Engineer: The target is SH3 domain-binding glutamic acid-rich-like protein.

Target sequence: MSEETKIRVQIYGSSVAGNIFVKSNQSWIEQVLKQRNINFSFVDVAADEDALKYMKRKNRGEKELPQIFVDGEYKGITKDFQEAVEFKEVDKFLGLENK

Starting nanobody: EVQLVESGGGVVQPGGSLRLSCAASGFTLNNYIMHWVRQAPGKGPEWVSSIFPTIDWTLYADSVKGRFTISRDNSKNTLYLQMNSLRPEDTALYYCARTRLYNINLPSDLSTIDYSSQGTLVTVSS

A model of the two together, with the target as the first chain:
Amino acid sequence: MSEETKIRVQIYGSSVAGNIFVKSNQSWIEQVLKQRNINFSFVDVAADEDALKYMKRKNRGEKELPQIFVDGEYKGITKDFQEAVEFKEVDKFLGLENK
Amino acid sequence: EVQLVESGGGVVQPGGSLRLSCAASGFTLNNYIMHWVRQAPGKGPEWVSSIFPTIDWTLYADSVKGRFTISRDNSKNTLYLQMNSLRPEDTALYYCARTRLYNINLPSDLSTIDYSSQGTLVTVSS
Repeated sequence: MSEETKIRVQIYGSSVAGNIFVKSNQSWIEQVLKQRNINFSFVDVAADEDALKYMKRKNRGEKELPQIFVDGEYKGITKDFQEAVEFKEVDKFLGLENK
Repeated sequence: EVQLVESGGGVVQPGGSLRLSCAASGFTLNNYIMHWVRQAPGKGPEWVSSIFPTIDWTLYADSVKGRFTISRDNSKNTLYLQMNSLRPEDTALYYCARTRLYNINLPSDLSTIDYSSQGTLVTVSS
């Protein structure tokens, strides 16, 4: 446990709160992940130009924040995550069923 | 199976107070944006207040700011509206409503509501 530092789930978002819905959605996704004991990291695309470029290259043109990535692969936005929560399919959505 | 059931309406004198409740079943309140909406006799629906999930960020229509308070009790899956300093123009059918989380510009955009309660009547008269 202490020897494994890799975090598979990343939330690509923005630390600058120009849009309250983005800020609220980021917080909501984080809280759901915490309640389910899923480790994650926050990637601030407002502060990290390389992260922004990576996100844009990998997300097929999705512009909405926050975006959820797992092991470097784009999984979805808030709407997709909320649907996974509603259908109780969060682990499947994230691809973490073997955990 | 999503249900919203409100209560707490009644007749009250101007200056009085009421607390409305909205019990949710079939979903977790704290995963959605929740609203109170009112409809006065012969008028269209008017957005009153919203509360965001997780963080308790609240918004109010100008007509109710400082008098009404929206809140949520996650352990009871219940939304509340505390209404103080009531005025005759607050007379309306009040209902609670739900919006899915996504990037929107205005919390007062009622077209995003997917479920609402039937409403409880609040009458403010002397």

Analyst: Every structure and binding outcome here is a computed prediction, not a measurement.

Engineer: Numbering each chain sequentially, the first round swaps the binder's tyrosine 32 to phenylalanine, phenylalanine 52 to isoleucine, leucine 101 to isoleucine and asparagine 103 to methionine. What happens?

Analyst: The modelled interaction gets weaker, with no reliable pose. Phe32 lacks the hydroxyl that hydrogen-bonds to target Glu86, and Ile52 has no ring to set against target Phe21. Either loss could matter.

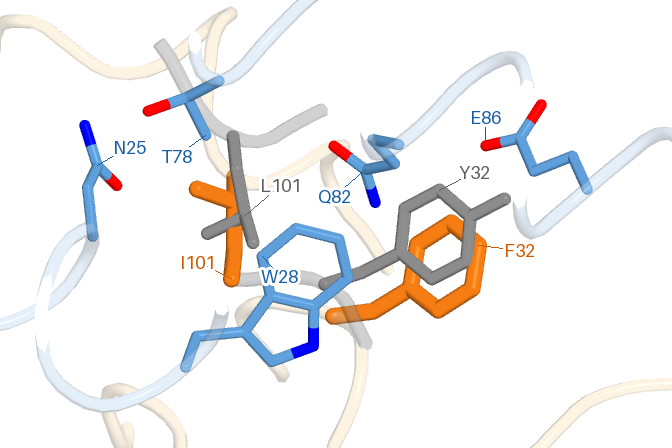
Leucine 101 to isoleucine and tyrosine 32 to phenylalanine (old gray, new orange), with target Trp28, Gln82 and Glu86 (blue). These views use one predicted model apiece and draw its polar contacts as dashes; the discussion ignores those that don't recur across predictions.

Engineer: What about threonine 54 to tyrosine, tyrosine 102 to tryptophan and asparagine 103 to aspartate?

Analyst: The predicted effect is negative, and the binder's placement is uncertain. Its Asn103 rests against target Glu64, so aspartate may bring like charges together.

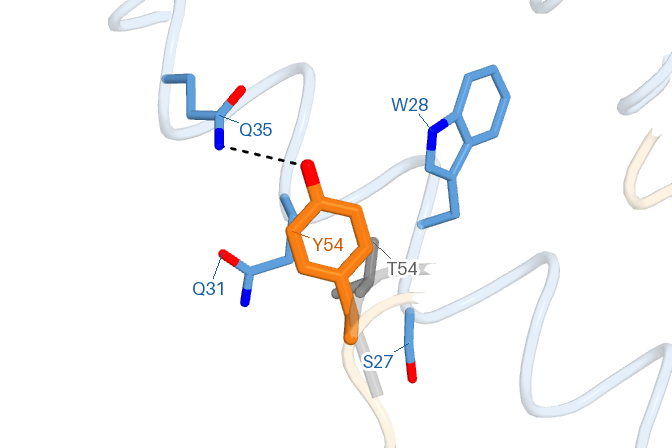
Threonine 54 to tyrosine, with target Ser27, Trp28 and Gln31.

Engineer: And tyrosine 32 to glutamate, leucine 101 to isoleucine and asparagine 103 to aspartate?

Analyst: That is computed to be unfavorable. No dependable pose emerges, but both new acids replace residues touching target glutamates, Glu86 and Glu64, which suggests repulsion.

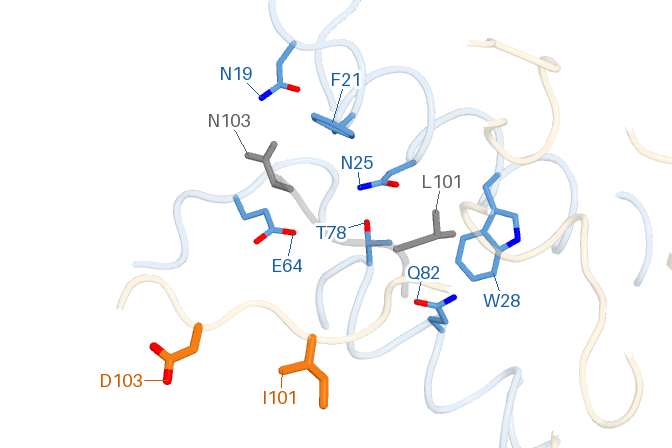
Leucine 101 to isoleucine and asparagine 103 to aspartate, overlaid on the earlier pose, with target Trp28 and Glu64.

Engineer: Threonine 54 to tyrosine with proline 107 to valine?

Analyst: The modelled interaction weakens, leaving the docking unclear. Binder Thr54 touches target Ser27, while Pro107 only grazes target Phe21. Losing proline's rigidity may loosen its loop.

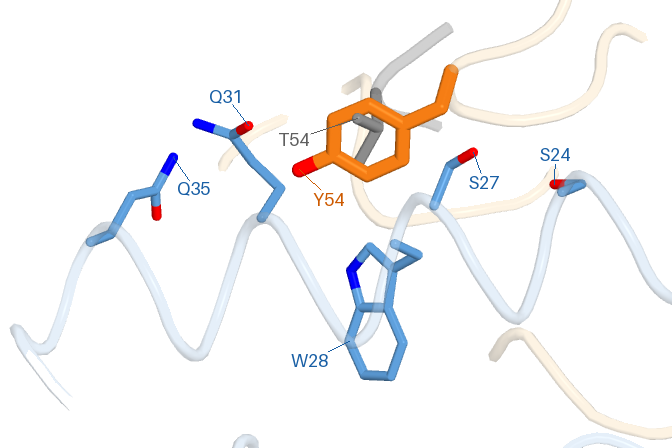
Threonine 54 to tyrosine, with target Ser24, Ser27 and Trp28.

Engineer: Tyrosine 32 to lysine, tyrosine 102 to arginine and isoleucine 104 to arginine?

Analyst: The prediction is negative, without a trustworthy pose. Binder Ile104 makes a nonpolar contact with target Phe21, which charged arginine probably suits less well.

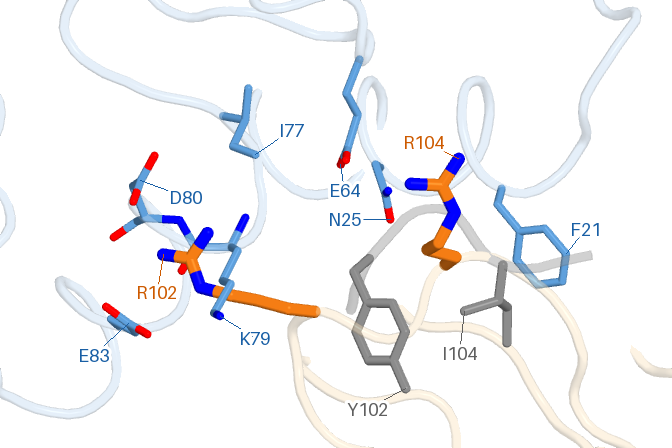
Isoleucine 104 and tyrosine 102 to arginine, overlaid on the earlier pose, with target Phe21 and Glu64.

Engineer: How do arginine 100 to tyrosine, asparagine 103 to tyrosine and asparagine 105 to threonine fare?

Analyst: They are computed to be unfavorable, so the start remains the working design. The new contacts are uncertain, but neutral tyrosine cannot reproduce Arg100's salt bridge to target Glu86.

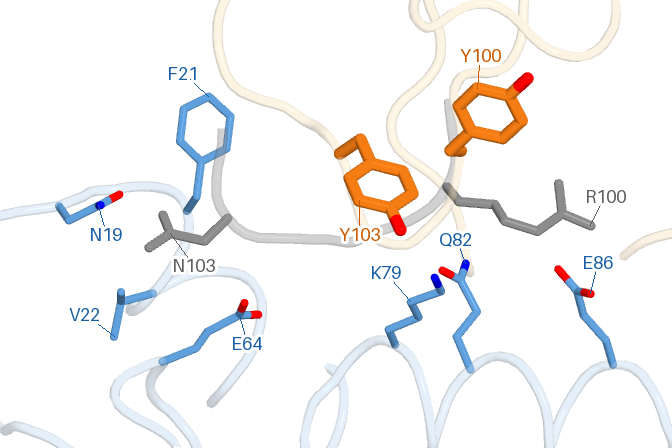
Arginine 100 and asparagine 103 to tyrosine, overlaid on the earlier pose, with target Glu64 and Glu86.

Engineer: Tyrosine 102 to threonine and proline 107 to glutamine?

Analyst: The modelled interaction gets weaker, and no pose is convincing. Both original residues only brush the target, so contacts don't explain this.

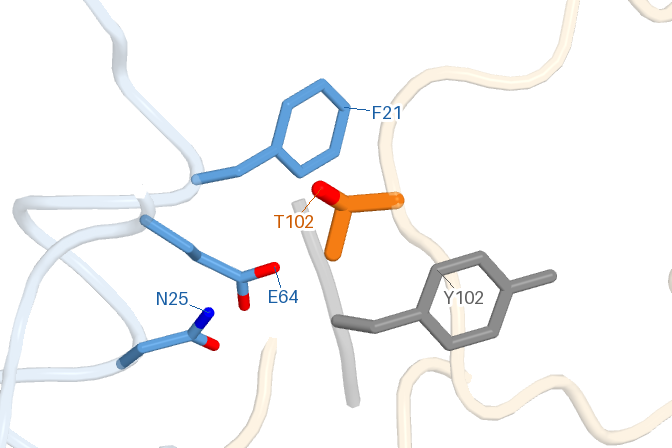
Tyrosine 102 to threonine, overlaid on the earlier pose, with target Asn25 and Glu64.

Engineer: Threonine 54 to phenylalanine, tryptophan 57 to alanine and asparagine 103 to serine?

Analyst: The predicted effect is positive, and this becomes the working design. Position 54 trades target Ser27 for Trp28 and Gln31, where a ring plausibly covers more helix surface. Ala57 still touches target Ile20, Ser103 loses target Glu64, and binder Phe52 gains target Ser24. No single swap can take the credit.

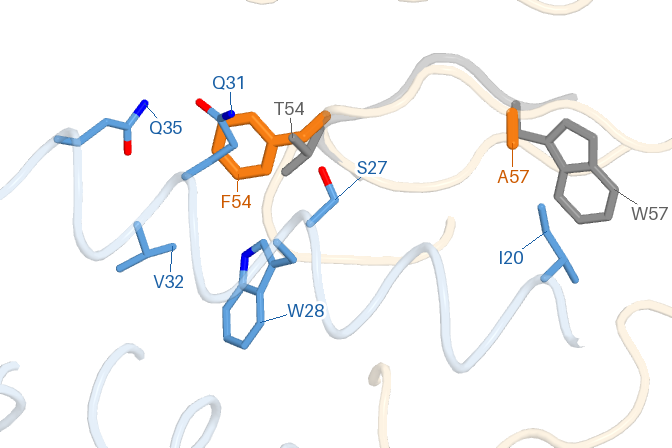
Threonine 54 to phenylalanine and tryptophan 57 to alanine, with target Ile20, Trp28 and Gln31.

Engineer: Phenylalanine 54 to tyrosine, arginine 100 to tyrosine and isoleucine 104 to glutamine?

Analyst: The modelled interaction gets far weaker, with no settled placement. Removing the charge that pairs with target Glu86 and putting a polar group by target Phe21 are plausible causes.

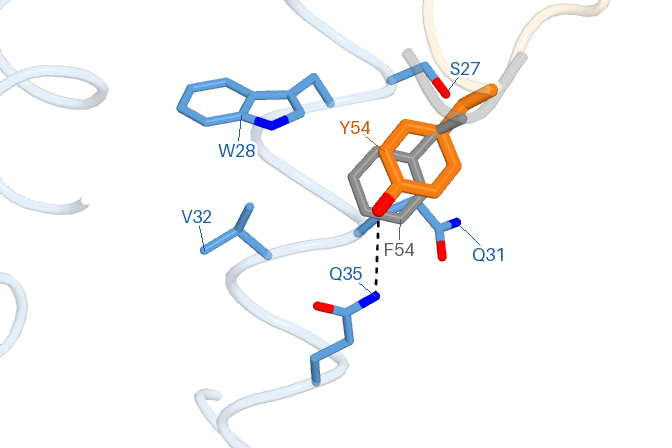
Phenylalanine 54 to tyrosine, with target Trp28, Gln31 and Gln35.

Engineer: Phenylalanine 54 to tyrosine, alanine 57 to isoleucine, serine 103 to asparagine and asparagine 105 to threonine?

Analyst: The modelled interaction gets far stronger, and all four carry forward. Tyr54 keeps target Trp28 and Gln31 and adds packing and a hydrogen bond with Gln35. Ile57 offers target Ile20 a larger nonpolar partner, and binder Leu101 gains a backbone hydrogen bond to target Asn25. Asn103 and Thr105 make little contact. Tyr54 also appears in three losing variants, so its value seems to depend on the accompanying swaps.

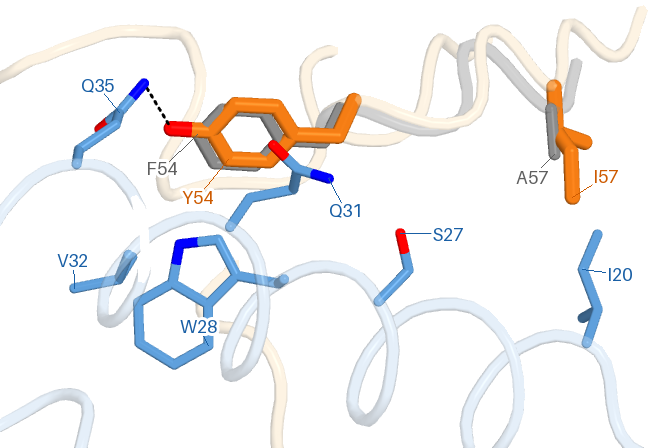
Phenylalanine 54 to tyrosine and alanine 57 to isoleucine, with target Ile20, Trp28 and Gln35.

Engineer: What about leucine 101 to methionine, tyrosine 102 to histidine, isoleucine 104 to valine and proline 107 to asparagine?

Analyst: The predicted effect is strongly negative, and the pose is unreliable. In the working design, these loop residues cover target Phe21, Trp28, Lys79 and Gln82. Reshaping all four probably spoils that fit.

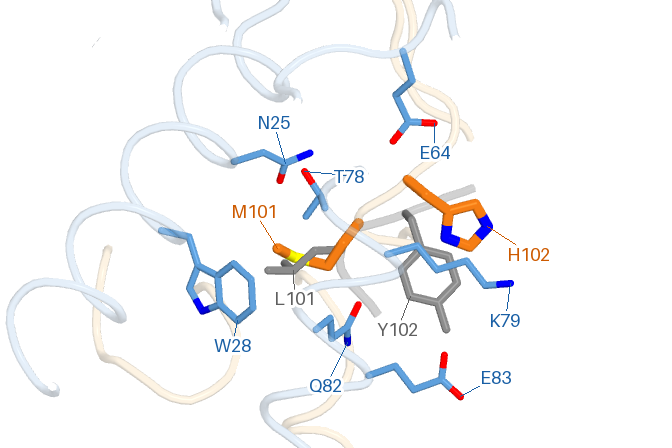
Leucine 101 to methionine and tyrosine 102 to histidine, with target Trp28, Lys79 and Gln82.

Engineer: Tyrosine 54 to phenylalanine, arginine 100 to phenylalanine, leucine 106 to serine and isoleucine 113 to phenylalanine?

Analyst: That set is computed to be highly unfavorable. Its docking is unclear, but phenylalanines can supply neither Tyr54's hydrogen bond to target Gln35 nor Arg100's salt bridge.

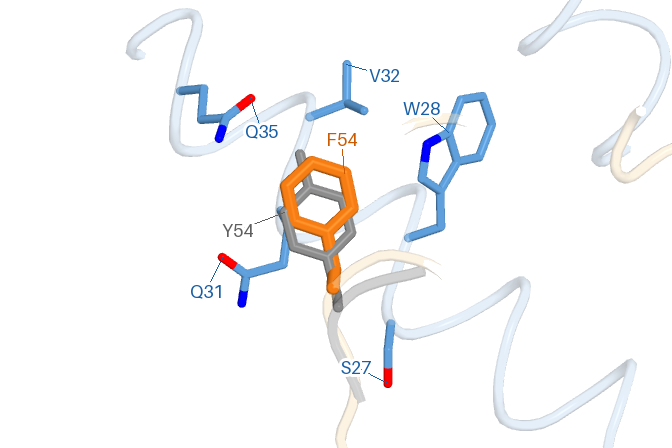
Tyrosine 54 to phenylalanine, with target Trp28, Gln31 and Gln35.

Engineer: Leucine 29 to isoleucine, arginine 100 to tyrosine and isoleucine 104 to glutamine?

Analyst: The modelled interaction weakens sharply. Tyr100 loses the salt bridge and only skims target Gln82 and Glu86. Gln104 keeps target Phe21 and adds a hydrogen bond to target Glu64, apparently too little to compensate. Position 29 makes no steady contact either way.

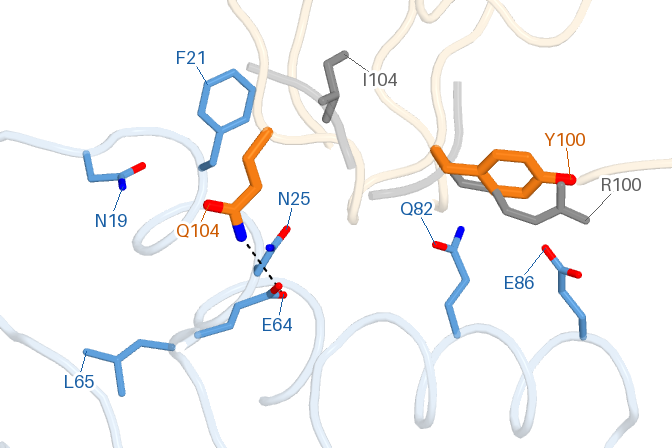
Isoleucine 104 to glutamine and arginine 100 to tyrosine, with target Phe21, Glu64 and Glu86.

Engineer: Phenylalanine 52 to tyrosine and arginine 100 to lysine?

Analyst: The prediction is strongly negative, with no dependable pose. Binder Phe52 sits against target Ile20, Phe21 and Ser24, where a hydroxyl may not fit. Lysine keeps the charge but may lack arginine's reach toward target Glu86.

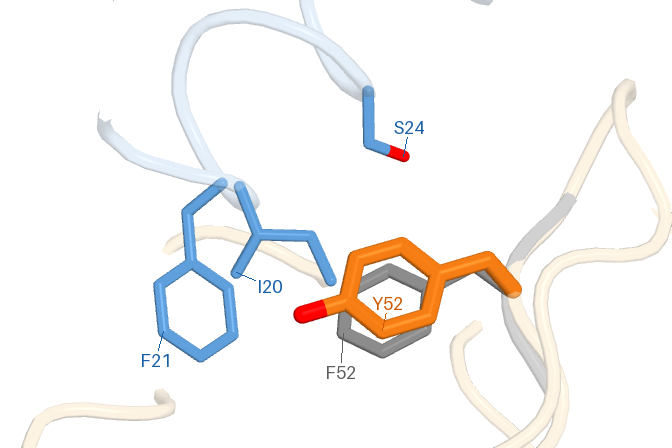
Phenylalanine 52 to tyrosine, overlaid on the earlier pose, with target Ile20, Phe21 and Ser24.

Engineer: Proline 53 to isoleucine and isoleucine 55 to leucine?

Analyst: The pair is computed to be unfavorable. Ile53 retains target Trp28, while Leu55 keeps target Lys23 but loses Ser24. Binder Tyr54 and Arg100 also lose packing against target Gln35 and Gln82, respectively, suggesting a shifted fit.

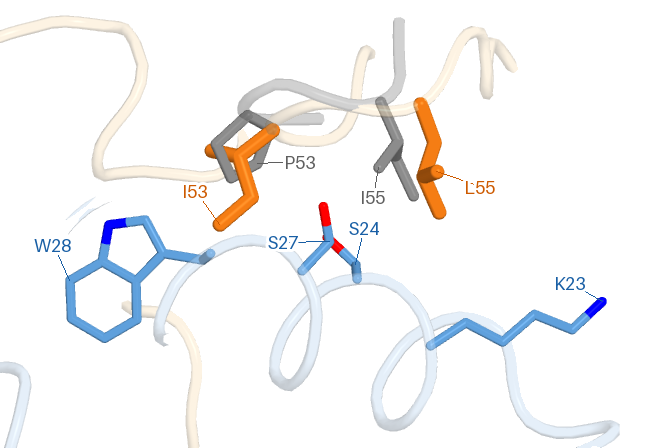
Isoleucine 55 to leucine and proline 53 to isoleucine, with target Lys23, Ser24 and Trp28.

Engineer: Asparagine 30 to phenylalanine and leucine 106 to aspartate?

Analyst: The predicted effect is positive, and both join the working design. Position 30 still grazes target Trp28 and now also Gln35, while position 106 still just brushes target Phe21. Such light contacts don't explain the gain.

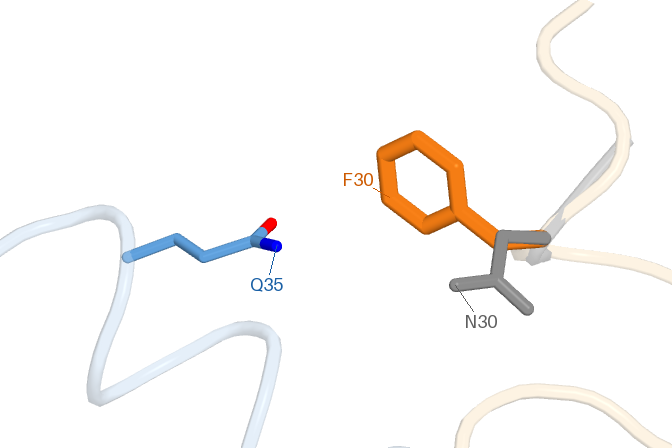
Asparagine 30 to phenylalanine, with target Gln35.

Engineer: Tyrosine 32 to asparagine and aspartate 106 to valine?

Analyst: The modelled interaction gets much weaker, and the placement is uncertain. Asparagine is probably too short to replace Tyr32's packing and hydrogen bond with target Glu86, though valine may contribute too.

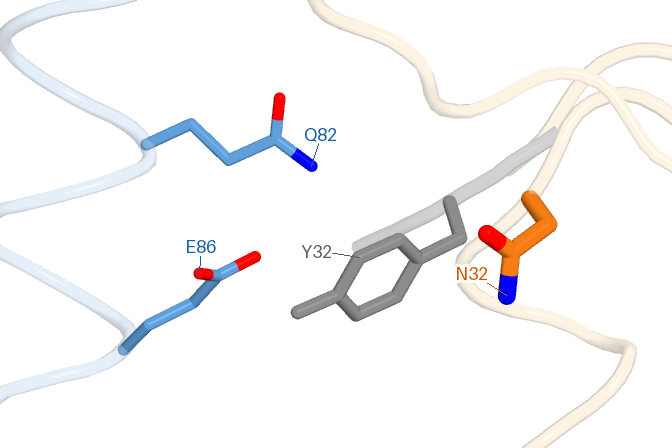
Tyrosine 32 to asparagine, with target Gln82 and Glu86.

Engineer: Which design ranks best overall?

Analyst: The one from round sixteen, with a confident modelled interface and a far stronger predicted interaction than the start. It differs by Phe30, Tyr54, Ile57, Thr105 and Asp106.

Its sequence: EVQLVESGGGVVQPGGSLRLSCAASGFTLFNYIMHWVRQAPGKGPEWVSSIFPYIDITLYADSVKGRFTISRDNSKNTLYLQMNSLRPEDTALYYCARTRLYNITDPSDLSTIDYSSQGTLVTVSS

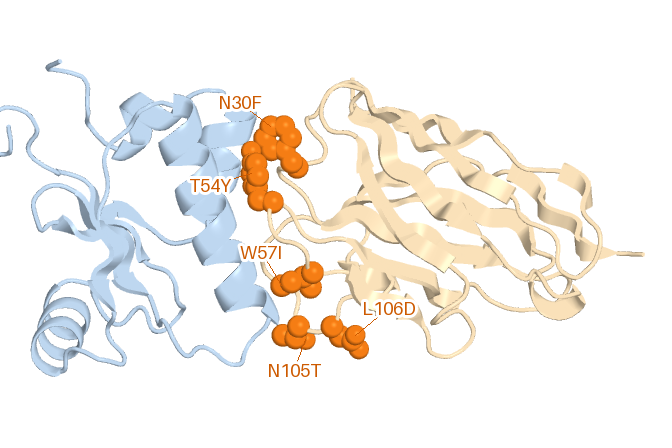
The final complex, with the target pale blue, the binder pale orange and side chains differing from the start as orange spheres.

Engineer: What does this target want from a binder?

Analyst: The predictions favor nonpolar cover for the target's helical Ile20 and Phe21, supplied by binder Ile33, Phe52, Ile57, Ile104 and Pro107, with Ile55 against target Lys23 and Ser24. Binder Asn31, Pro53, Tyr54 and Leu101 surround target Trp28, and position 54 suits a ring that can also hydrogen-bond to target Gln35. Binder Tyr32 and Arg100 give target Glu86 a hydrogen bond and a salt bridge, while Asn31 and Leu101 make backbone hydrogen bonds to target Gln82.

Because the swaps come in groups, individual preferences are inferences. Still, the predictions disfavor replacing binder Tyr32, Arg100 or the prolines at 53 and 107, putting an acid at 103 or a polar residue at 104, and even conservative changes to Phe52 or Leu101.